A minibinder for a Mycobacterium tuberculosis methyltransferase

The target was 2-heptyl-1-hydroxyquinolin-4(1H)-one methyltransferase from Mycobacterium tuberculosis.

Target sequence: MSTVLTYIRAVDIYEHMTESLDLEFESAYRGESVAFGEGVRPPWSIGEPQPELAALIVQGKFRGDVLDVGCGEAAISLALAERGHTTVGLDLSPAAVELARHEAAKRGLANASFEVADASSFTGYDGRFDTIVDSTLFHSMPVESREGYLQSIVRAAAPGASYFVLVFDRAAIPEGPINAVTEDELRAAVSKYWIIDEIKPARLYARFPAGFAGMPALLDIREEPNGLQSIGGWLLSAHLG

Starting binder sequence: MSQEELDEIFEEKKEGLEEAKKNNDYEELYDTAEEAVEFFEEEGNEKLKERVIRYFVSVLLFK

This is the structural model for those sequences.
Amino acid sequence: MSTVLTYIRAVDIYEHMTESLDLEFESAYRGESVAFGEGVRPPWSIGEPQPELAALIVQGKFRGDVLDVGCGEAAISLALAERGHTTVGLDLSPAAVELARHEAAKRGLANASFEVADASSFTGYDGRFDTIVDSTLFHSMPVESREGYLQSIVRAAAPGASYFVLVFDRAAIPEGPINAVTEDELRAAVSKYWIIDEIKPARLYARFPAGFAGMPALLDIREEPNGLQSIGGWLLSAHLG
Amino acid sequence: MSQEELDEIFEEKKEGLEEAKKNNDYEELYDTAEEAVEFFEEEGNEKLKERVIRYFVSVLLFK
Repeated sequence: MSTVLTYIRAVDIYEHMTESLDLEFESAYRGESVAFGEGVRPPWSIGEPQPELAALIVQGKFRGDVLDVGCGEAAISLALAERGHTTVGLDLSPAAVELARHEAAKRGLANASFEVADASSFTGYDGRFDTIVDSTLFHSMPVESREGYLQSIVRAAAPGASYFVLVFDRAAIPEGPINAVTEDELRAAVSKYWIIDEIKPARLYARFPAGFAGMPALLDIREEPNGLQSIGGWLLSAHLG
Repeated sequence: MSQEELDEIFEEKKEGLEEAKKNNDYEELYDTAEEAVEFFEEEGNEKLKERVIRYFVSVLLFK
């Protein structure tokens, strides 16, 4: 039998991904909601806030109005809105924003809003947010866009705002389109604009198809509860001075 | 097969993975990854096999 990659392709992802993703984007987000409890999702779409960030929410680190920059399907925006925060999610993908809006409407969350925007150059929120969270956006933009992104979120930050980043470690993902970081790279970029309180090792969670299990040793992937896996990264906490 | 030829094939596989992802063609993404892994395994080149797997995961996890 071929490698773990054959399992990823043959058994779980192909049988469900094409059908579920097409149906989910086409029917659910055009006003014909369908409850896909069983559909195959991209590995990064785990249906809940990243556990490292959820822990910060439980610890009371998220205050006031929250910007979820690079929100995707916006699990953390929705969780925060359920706890009473006013949240704004920004994402470059219109499909992601449509998904987030649909889910907020389904849950009755009038305090979560979403807009299509480029995180590296947006305006319209000057001084608005008490907390800004970057759940896995930092490594998804070109390195040269990082300065514009940091400038944009600082402009959007209220006095004394908190900033949280969950990002892949360069050691875990050394090449490819993901622009992962070392601790030093993350510190150098963020410290131009924010006072860094802490950078610590962290785990980024994903749901890989069942056939993927043969690759963990090569990629520093851990098996986690509930069918999830995790990959090494950094959790940065910072604030405006 | 020469190392130069293997390196050239590796670069072609990287491009194929990125193109498939850009087109949201997950069938082609997995086909390309599987083909590449099998190829380097048959050539006995564990380093390029490992690299293409890591590259595939980067492409797969890229939003």

Every structure and binding outcome described here came from computational prediction, and none was measured.

The first round made the substitution R54Y in the binder's third helix, where Arg54 lay against target Pro174 and Leu218. Predicted binding was essentially unchanged, so the starting design remained the parent, the best design so far. In a shifted pose, the tyrosine kept both neighbours, reached target Leu219 and hydrogen-bonded to the Leu218 backbone. A ring plausibly suited this nonpolar patch, but its added contacts brought no net advantage.

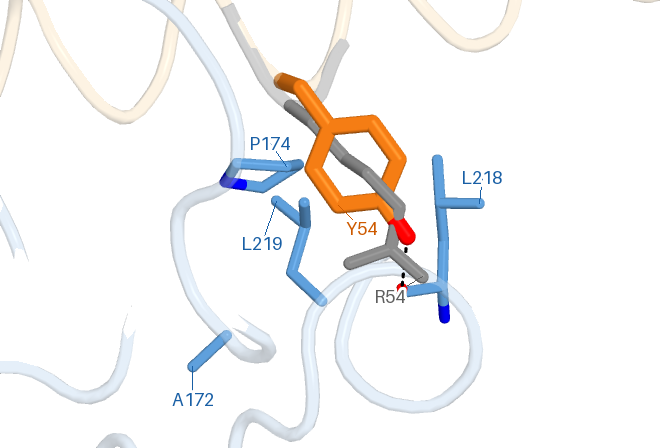
R54Y beside target Pro174, Leu218 and Leu219, with the old side chain in gray, the new one in orange and target residues in blue. Each close-up shows one of several predicted models, with close polar atoms joined by dashes; the description keeps to bonds found in a majority of the models.

The second round combined E18D, E27G, N45H and Y55F. In the binder, Glu18 grazed target Pro177, Tyr55 rested on target Glu175 and Gly176, and Glu27 and Asn45 had no lasting partners. Carrying all four, the binder was predicted to attach far less firmly, and they were discarded. No reliable pose emerged. Glycine may have destabilized the second helix, but no single substitution could be blamed.

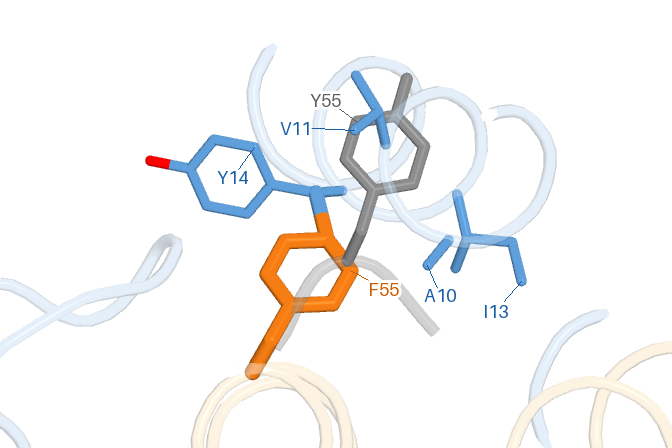
Y55F near target Ala10, Val11, Ile13 and Tyr14, with the parent overlaid on the variant's pose.

The third round tried Y30R in the second helix, where binder Tyr30 had no consistent contact with the target. Given this substitution, the binder was expected to bind much as before, and the parent stayed. Arg30 met target Ile8 and formed a salt bridge with Asp12. The pose shifted and other contacts appeared, but binder Leu60 left target Pro43, so gains and losses may have cancelled.

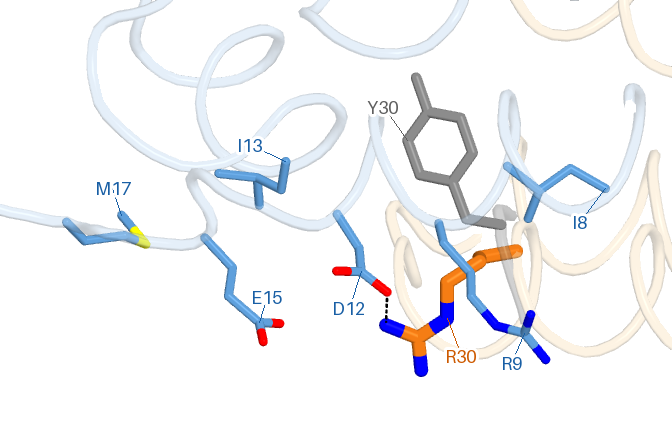
Y30R among target residues including Ile8, Arg9 and Asp12.

The fourth round made K63R at the binder's C-terminus, where Lys63 lay against target Trp44 and hydrogen-bonded to Thr136. Modelled in complex, the variant appeared to be a stronger binder and became the parent. With a shift in pose, Arg63 kept those contacts and added a salt bridge to target Asp91 and hydrogen bonds to the backbones of Gly70, Ser135 and Thr136. Arginine's broad, flat guanidinium group probably bridged these backbone oxygens better than lysine's single amino group could.

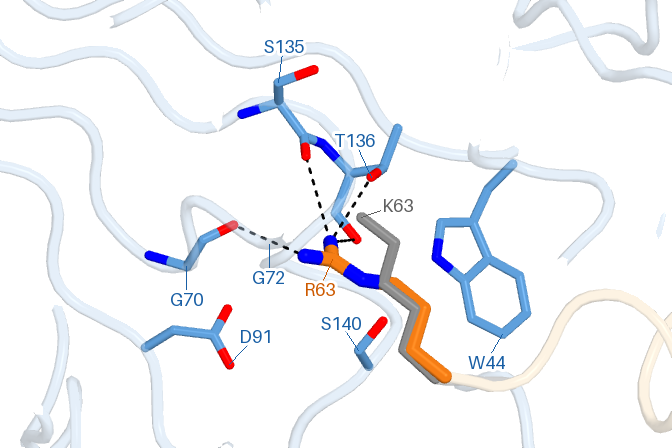
K63R with target Trp44, Gly70, Asp91, Ser135 and Thr136.

The fifth round tested A33F at a second-helix position that had no steady partner on the target. Introducing it lowered the predicted affinity, and it was dropped. Phe33 reached target Val4 and Ile8, but the binder moved, parting its Tyr30, Ile53 and Leu60 from target Pro209, Leu218 and Pro43, respectively. The bulky ring seemed to gain its contacts at the expense of more useful ones.

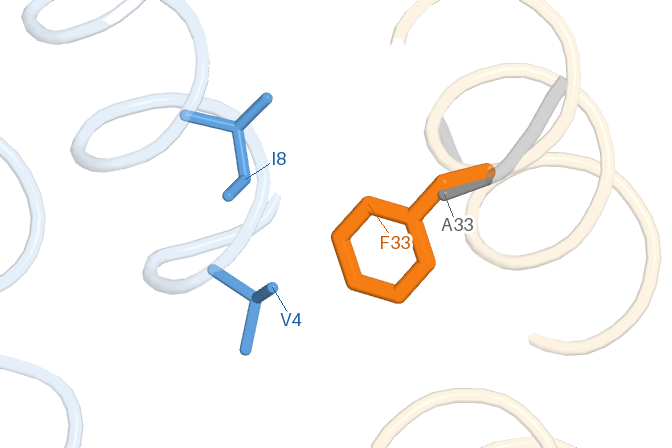
A33F beside target Val4 and Ile8, with the parent overlaid on the variant's pose.

The sixth round applied Y55F alone, at the third-helix tyrosine that covered target Glu175 and Gly176. Binding was predicted to persist at about the same strength, and the parent was retained. Phe55 covered the same two residues, suggesting that the ring mattered more than the hydroxyl. This substitution alone was therefore unlikely to explain the second round's large loss.

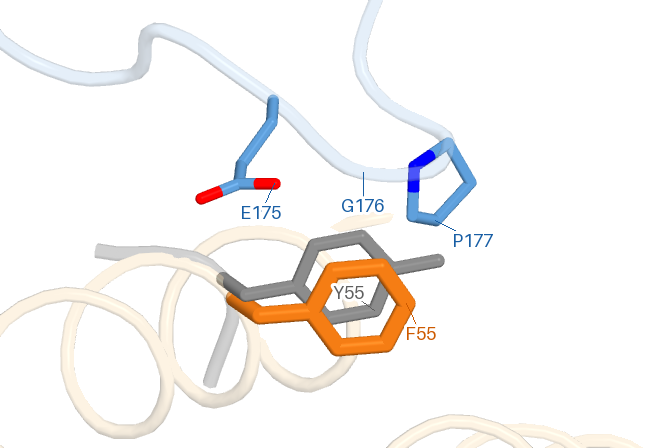
Y55F alongside target Glu175, Gly176 and Pro177.

The seventh round made R54V. In the current parent, Arg54 touched target Pro174, hydrogen-bonded to the Ala172 backbone and paired with Asp220. With valine, the binder was expected to hold less firmly, and the substitution was rejected. Val54 contacted target Pro174 and Leu219 but made neither polar link, and a shift in pose cost binder Tyr30, Phe56 and Leu60 some packing. Valine is shorter than arginine or tyrosine and poorly suited to helices, and either property may have contributed.

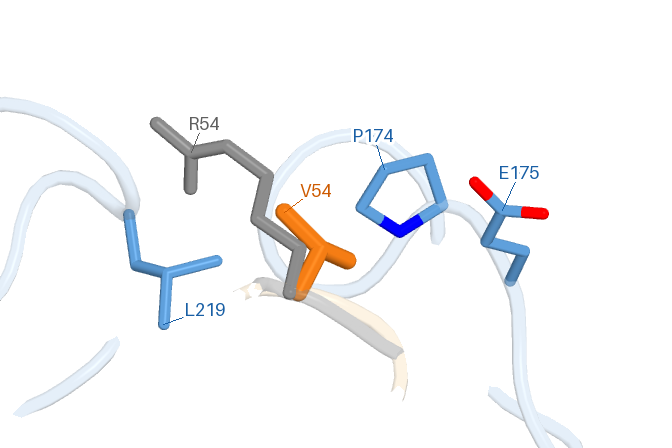
R54V near target Pro174, Glu175 and Leu219, with the parent overlaid on the variant's pose.

The eighth round introduced R51A in the third helix, where binder Arg51 formed a salt bridge with target Glu175. The variant was predicted to bind far worse and was set aside. Ala51 found no stable partner, and the binder adopted a different pose. The charge pair had probably helped to fix the helix's position against this target loop.

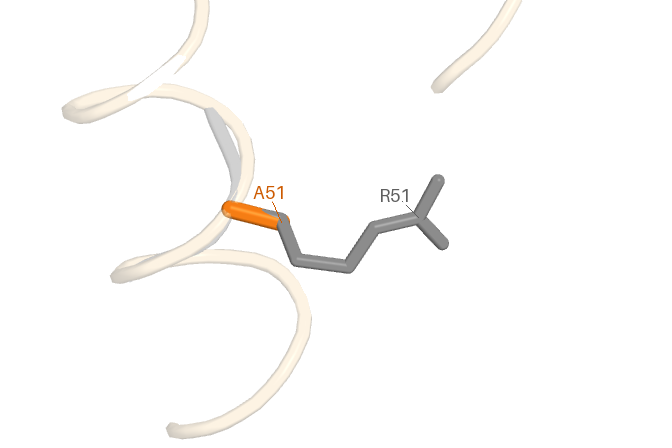
R51A with the parent overlaid on the variant's pose and no target residue near enough to draw.

The ninth round combined E28K, A33G, K49R and R54Y. Of the four binder residues, only Arg54 consistently engaged the target, at Ala172, Pro174 and Asp220. The modelled variant seemed a stronger binder, and all four substitutions passed into the new parent. Tyr54 lay against target Pro174, Leu218 and Leu219 and hydrogen-bonded to the Leu218 backbone. Binder Arg49 brushed target Pro216, while Lys28 and Gly33 remained unengaged. The pose shifted, bringing binder Tyr26 onto target Pro42 and Pro43 and into a hydrogen bond with Trp44. Since R54Y alone had been neutral in the starting design, the gain could be credited only to the combination.

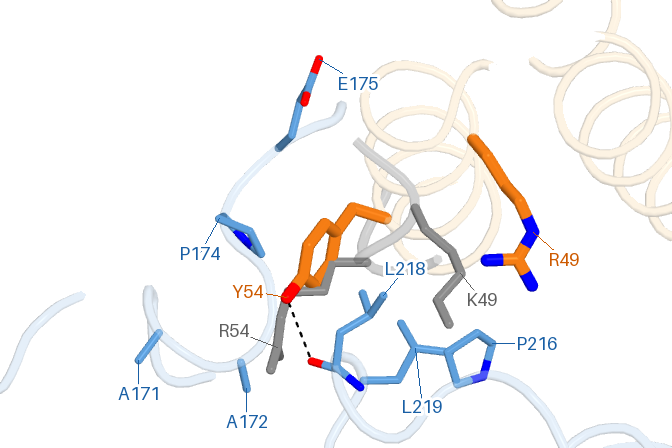
R54Y and K49R with target Pro174, Pro216, Leu218 and Leu219.

The tenth round combined E27G, R49K, F62D and R63K. Binder Glu27 touched target Val40, Arg49 grazed Pro216, and Phe62 nestled against Ser140, Pro177 and Ile178, while binder Arg63 engaged target Trp44, Gly70, Ser135 and Thr136. Together the substitutions lowered the computed affinity, and none was kept. In a different pose, binder Asp62 and Lys63 had left those sites for the neighbourhood of target Asn226. Placing a charge against nonpolar proline and isoleucine was a plausible cause, though its effect was not isolated.

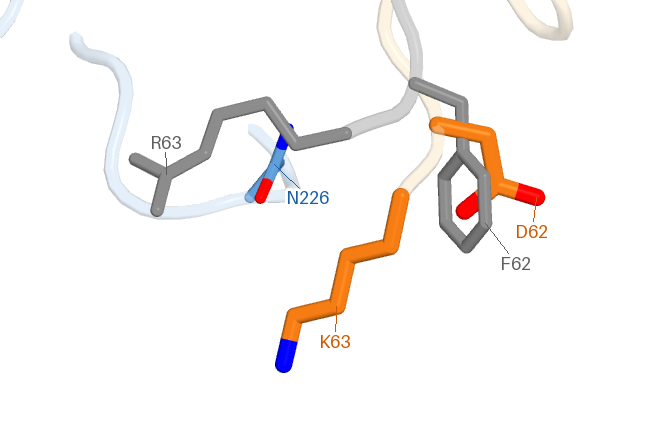
R63K and F62D near target Asn226, with the parent overlaid on the variant's pose.

The eleventh round combined F10Y, K28Q, Y54R and R63K. Binder Phe10 only skimmed target Glu175 and Lys28 had no regular partner, whereas Tyr54 occupied the target's Pro174, Leu218 and Leu219 patch and Arg63 the site beside Trp44. Binding was predicted to weaken, and the parent stood. Arg54 kept only Pro174, and Lys63 stayed in place but lacked the hydrogen bond to target Gly70. Either loss could have mattered.

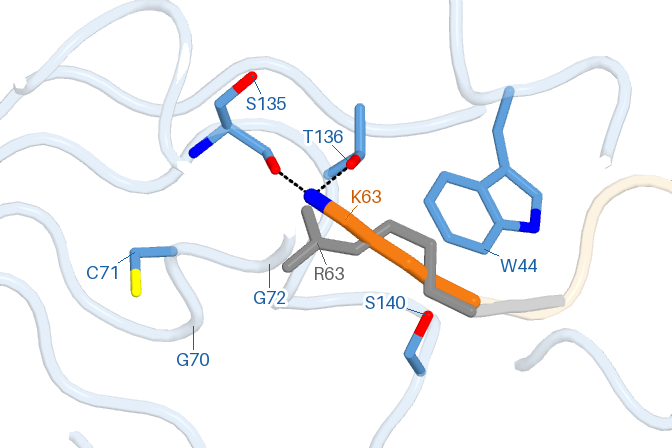
R63K with target Trp44, Gly70, Ser135 and Thr136.

The twelfth round made E8K in the first helix, where binder Glu8 had no sustained contact with the target. The variant was expected to attach about as firmly as the parent and was not adopted. Lys8 was likewise unengaged. Some contacts changed elsewhere, but the charge reversal was apparently tolerated because it lay outside the interface.

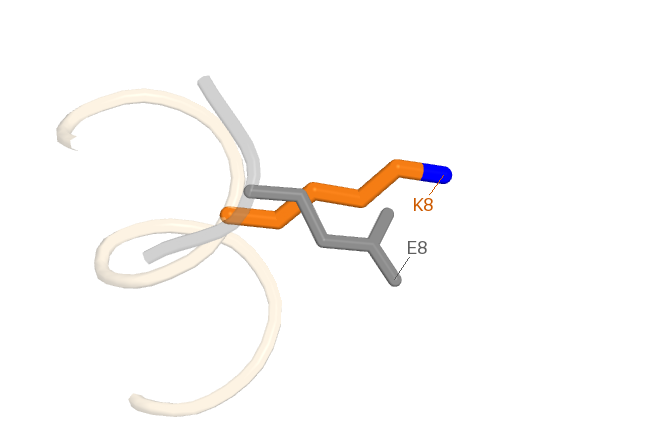
E8K, with no target residue near enough to draw.

The thirteenth round tried E34M in the second helix, where binder Glu34 also lacked a steady target partner. Given methionine, the binder was predicted to bind far worse, and the parent was kept. The variant could not be placed reliably on the target, and the contacts did not explain the loss.

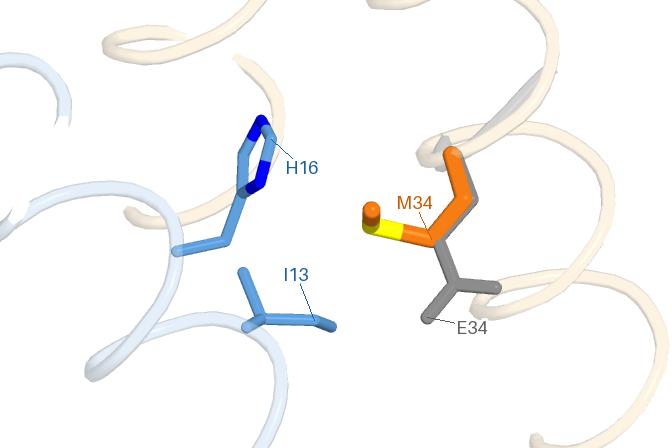
E34M near target Ile13 and His16, with the parent overlaid on the variant's pose.

The fourteenth round applied R63K alone. Binder Arg63 rested on target Trp44 and hydrogen-bonded to Thr136 and the backbones of Gly70 and Ser135. As modelled, the variant was a far weaker binder, and arginine was retained. No dependable pose was found. This supported the inference that arginine better satisfied the polar site, although the size of the loss was unexplained, since lysine had occupied that site in the starting design and the eleventh round.

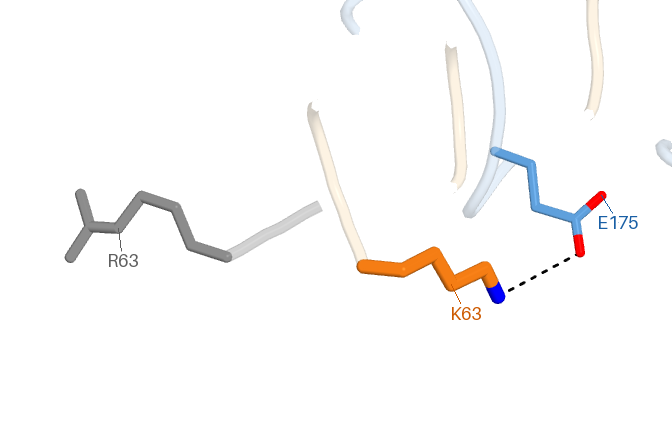
R63K near target Glu175, with the parent overlaid on the variant's pose.

The fifteenth round made I53A in the third helix, where binder Ile53 sat against target Met215, Pro216 and Leu219. Introducing alanine slightly raised the predicted affinity, and the variant became the parent. Ala53 only brushed Met215 and Leu219, and binder Tyr54 lost its packing against target Leu218. The contacts did not account for the small gain, though alanine's preference for helices may have helped.

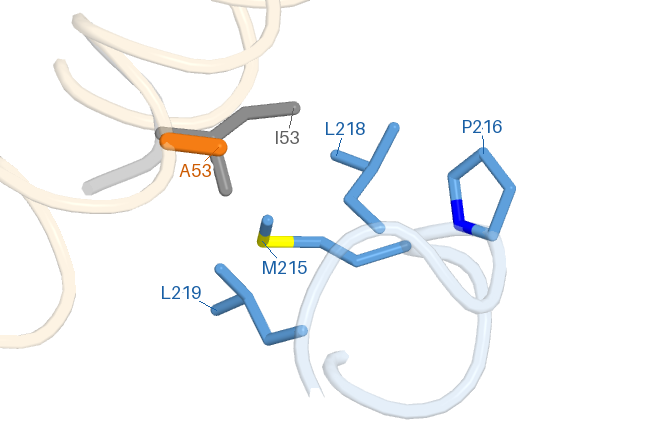
I53A beside target Met215, Pro216, Leu218 and Leu219.

This design was the best overall. It carried E28K, A33G, K49R, I53A, R54Y and K63R, had a confidently modelled interface, and was predicted to bind far better than the starting design.

Final binder sequence: MSQEELDEIFEEKKEGLEEAKKNNDYEKLYDTGEEAVEFFEEEGNEKLRERVAYYFVSVLLFR

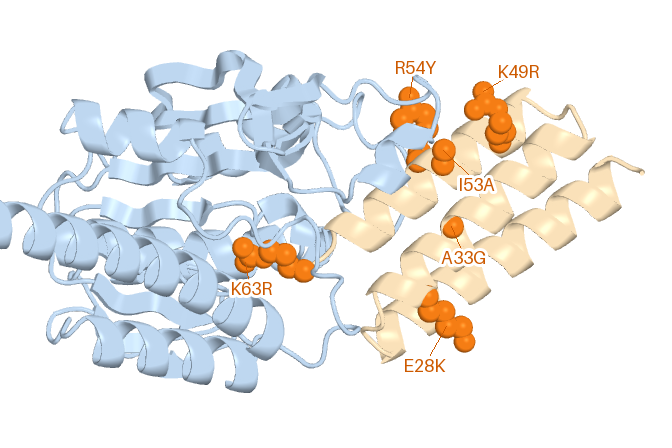
The whole final complex, with the target in pale blue, the binder in pale orange and side chains that differ from the start as orange spheres.

The predictions favored a binder that engaged the target mainly through its third helix and C-terminal tail. The clearest preferences were for two binder arginines, Arg51 pairing with target Glu175 and Arg63 lying against target Trp44 while hydrogen-bonding to nearby backbone. Binder position 54 accepted tyrosine or arginine against target Pro174, position 55 accepted tyrosine or phenylalanine, and position 53 did slightly better with a small side chain.

Much of the remaining interface was nonpolar, though largely untested by single substitutions. Binder Phe56, Val57, Leu60 and Leu61 covered a target surface including Pro43, Phe208 and Phe212. Binder Phe62 met target Pro177 and Ile178, while Ser58 supplied hydrogen bonds to that loop's backbone. From the binder's second helix, Tyr26 and Tyr30 added aromatic packing around target Val40.

The predictions disfavored alanine at binder position 51, lysine at 63, valine at 54, phenylalanine at 33 and methionine at 34. Glycine at 27 and aspartate at 62 were suspect, but appeared only in combinations. Added contacts alone did not ensure better predicted binding, particularly when established ones were lost in exchange.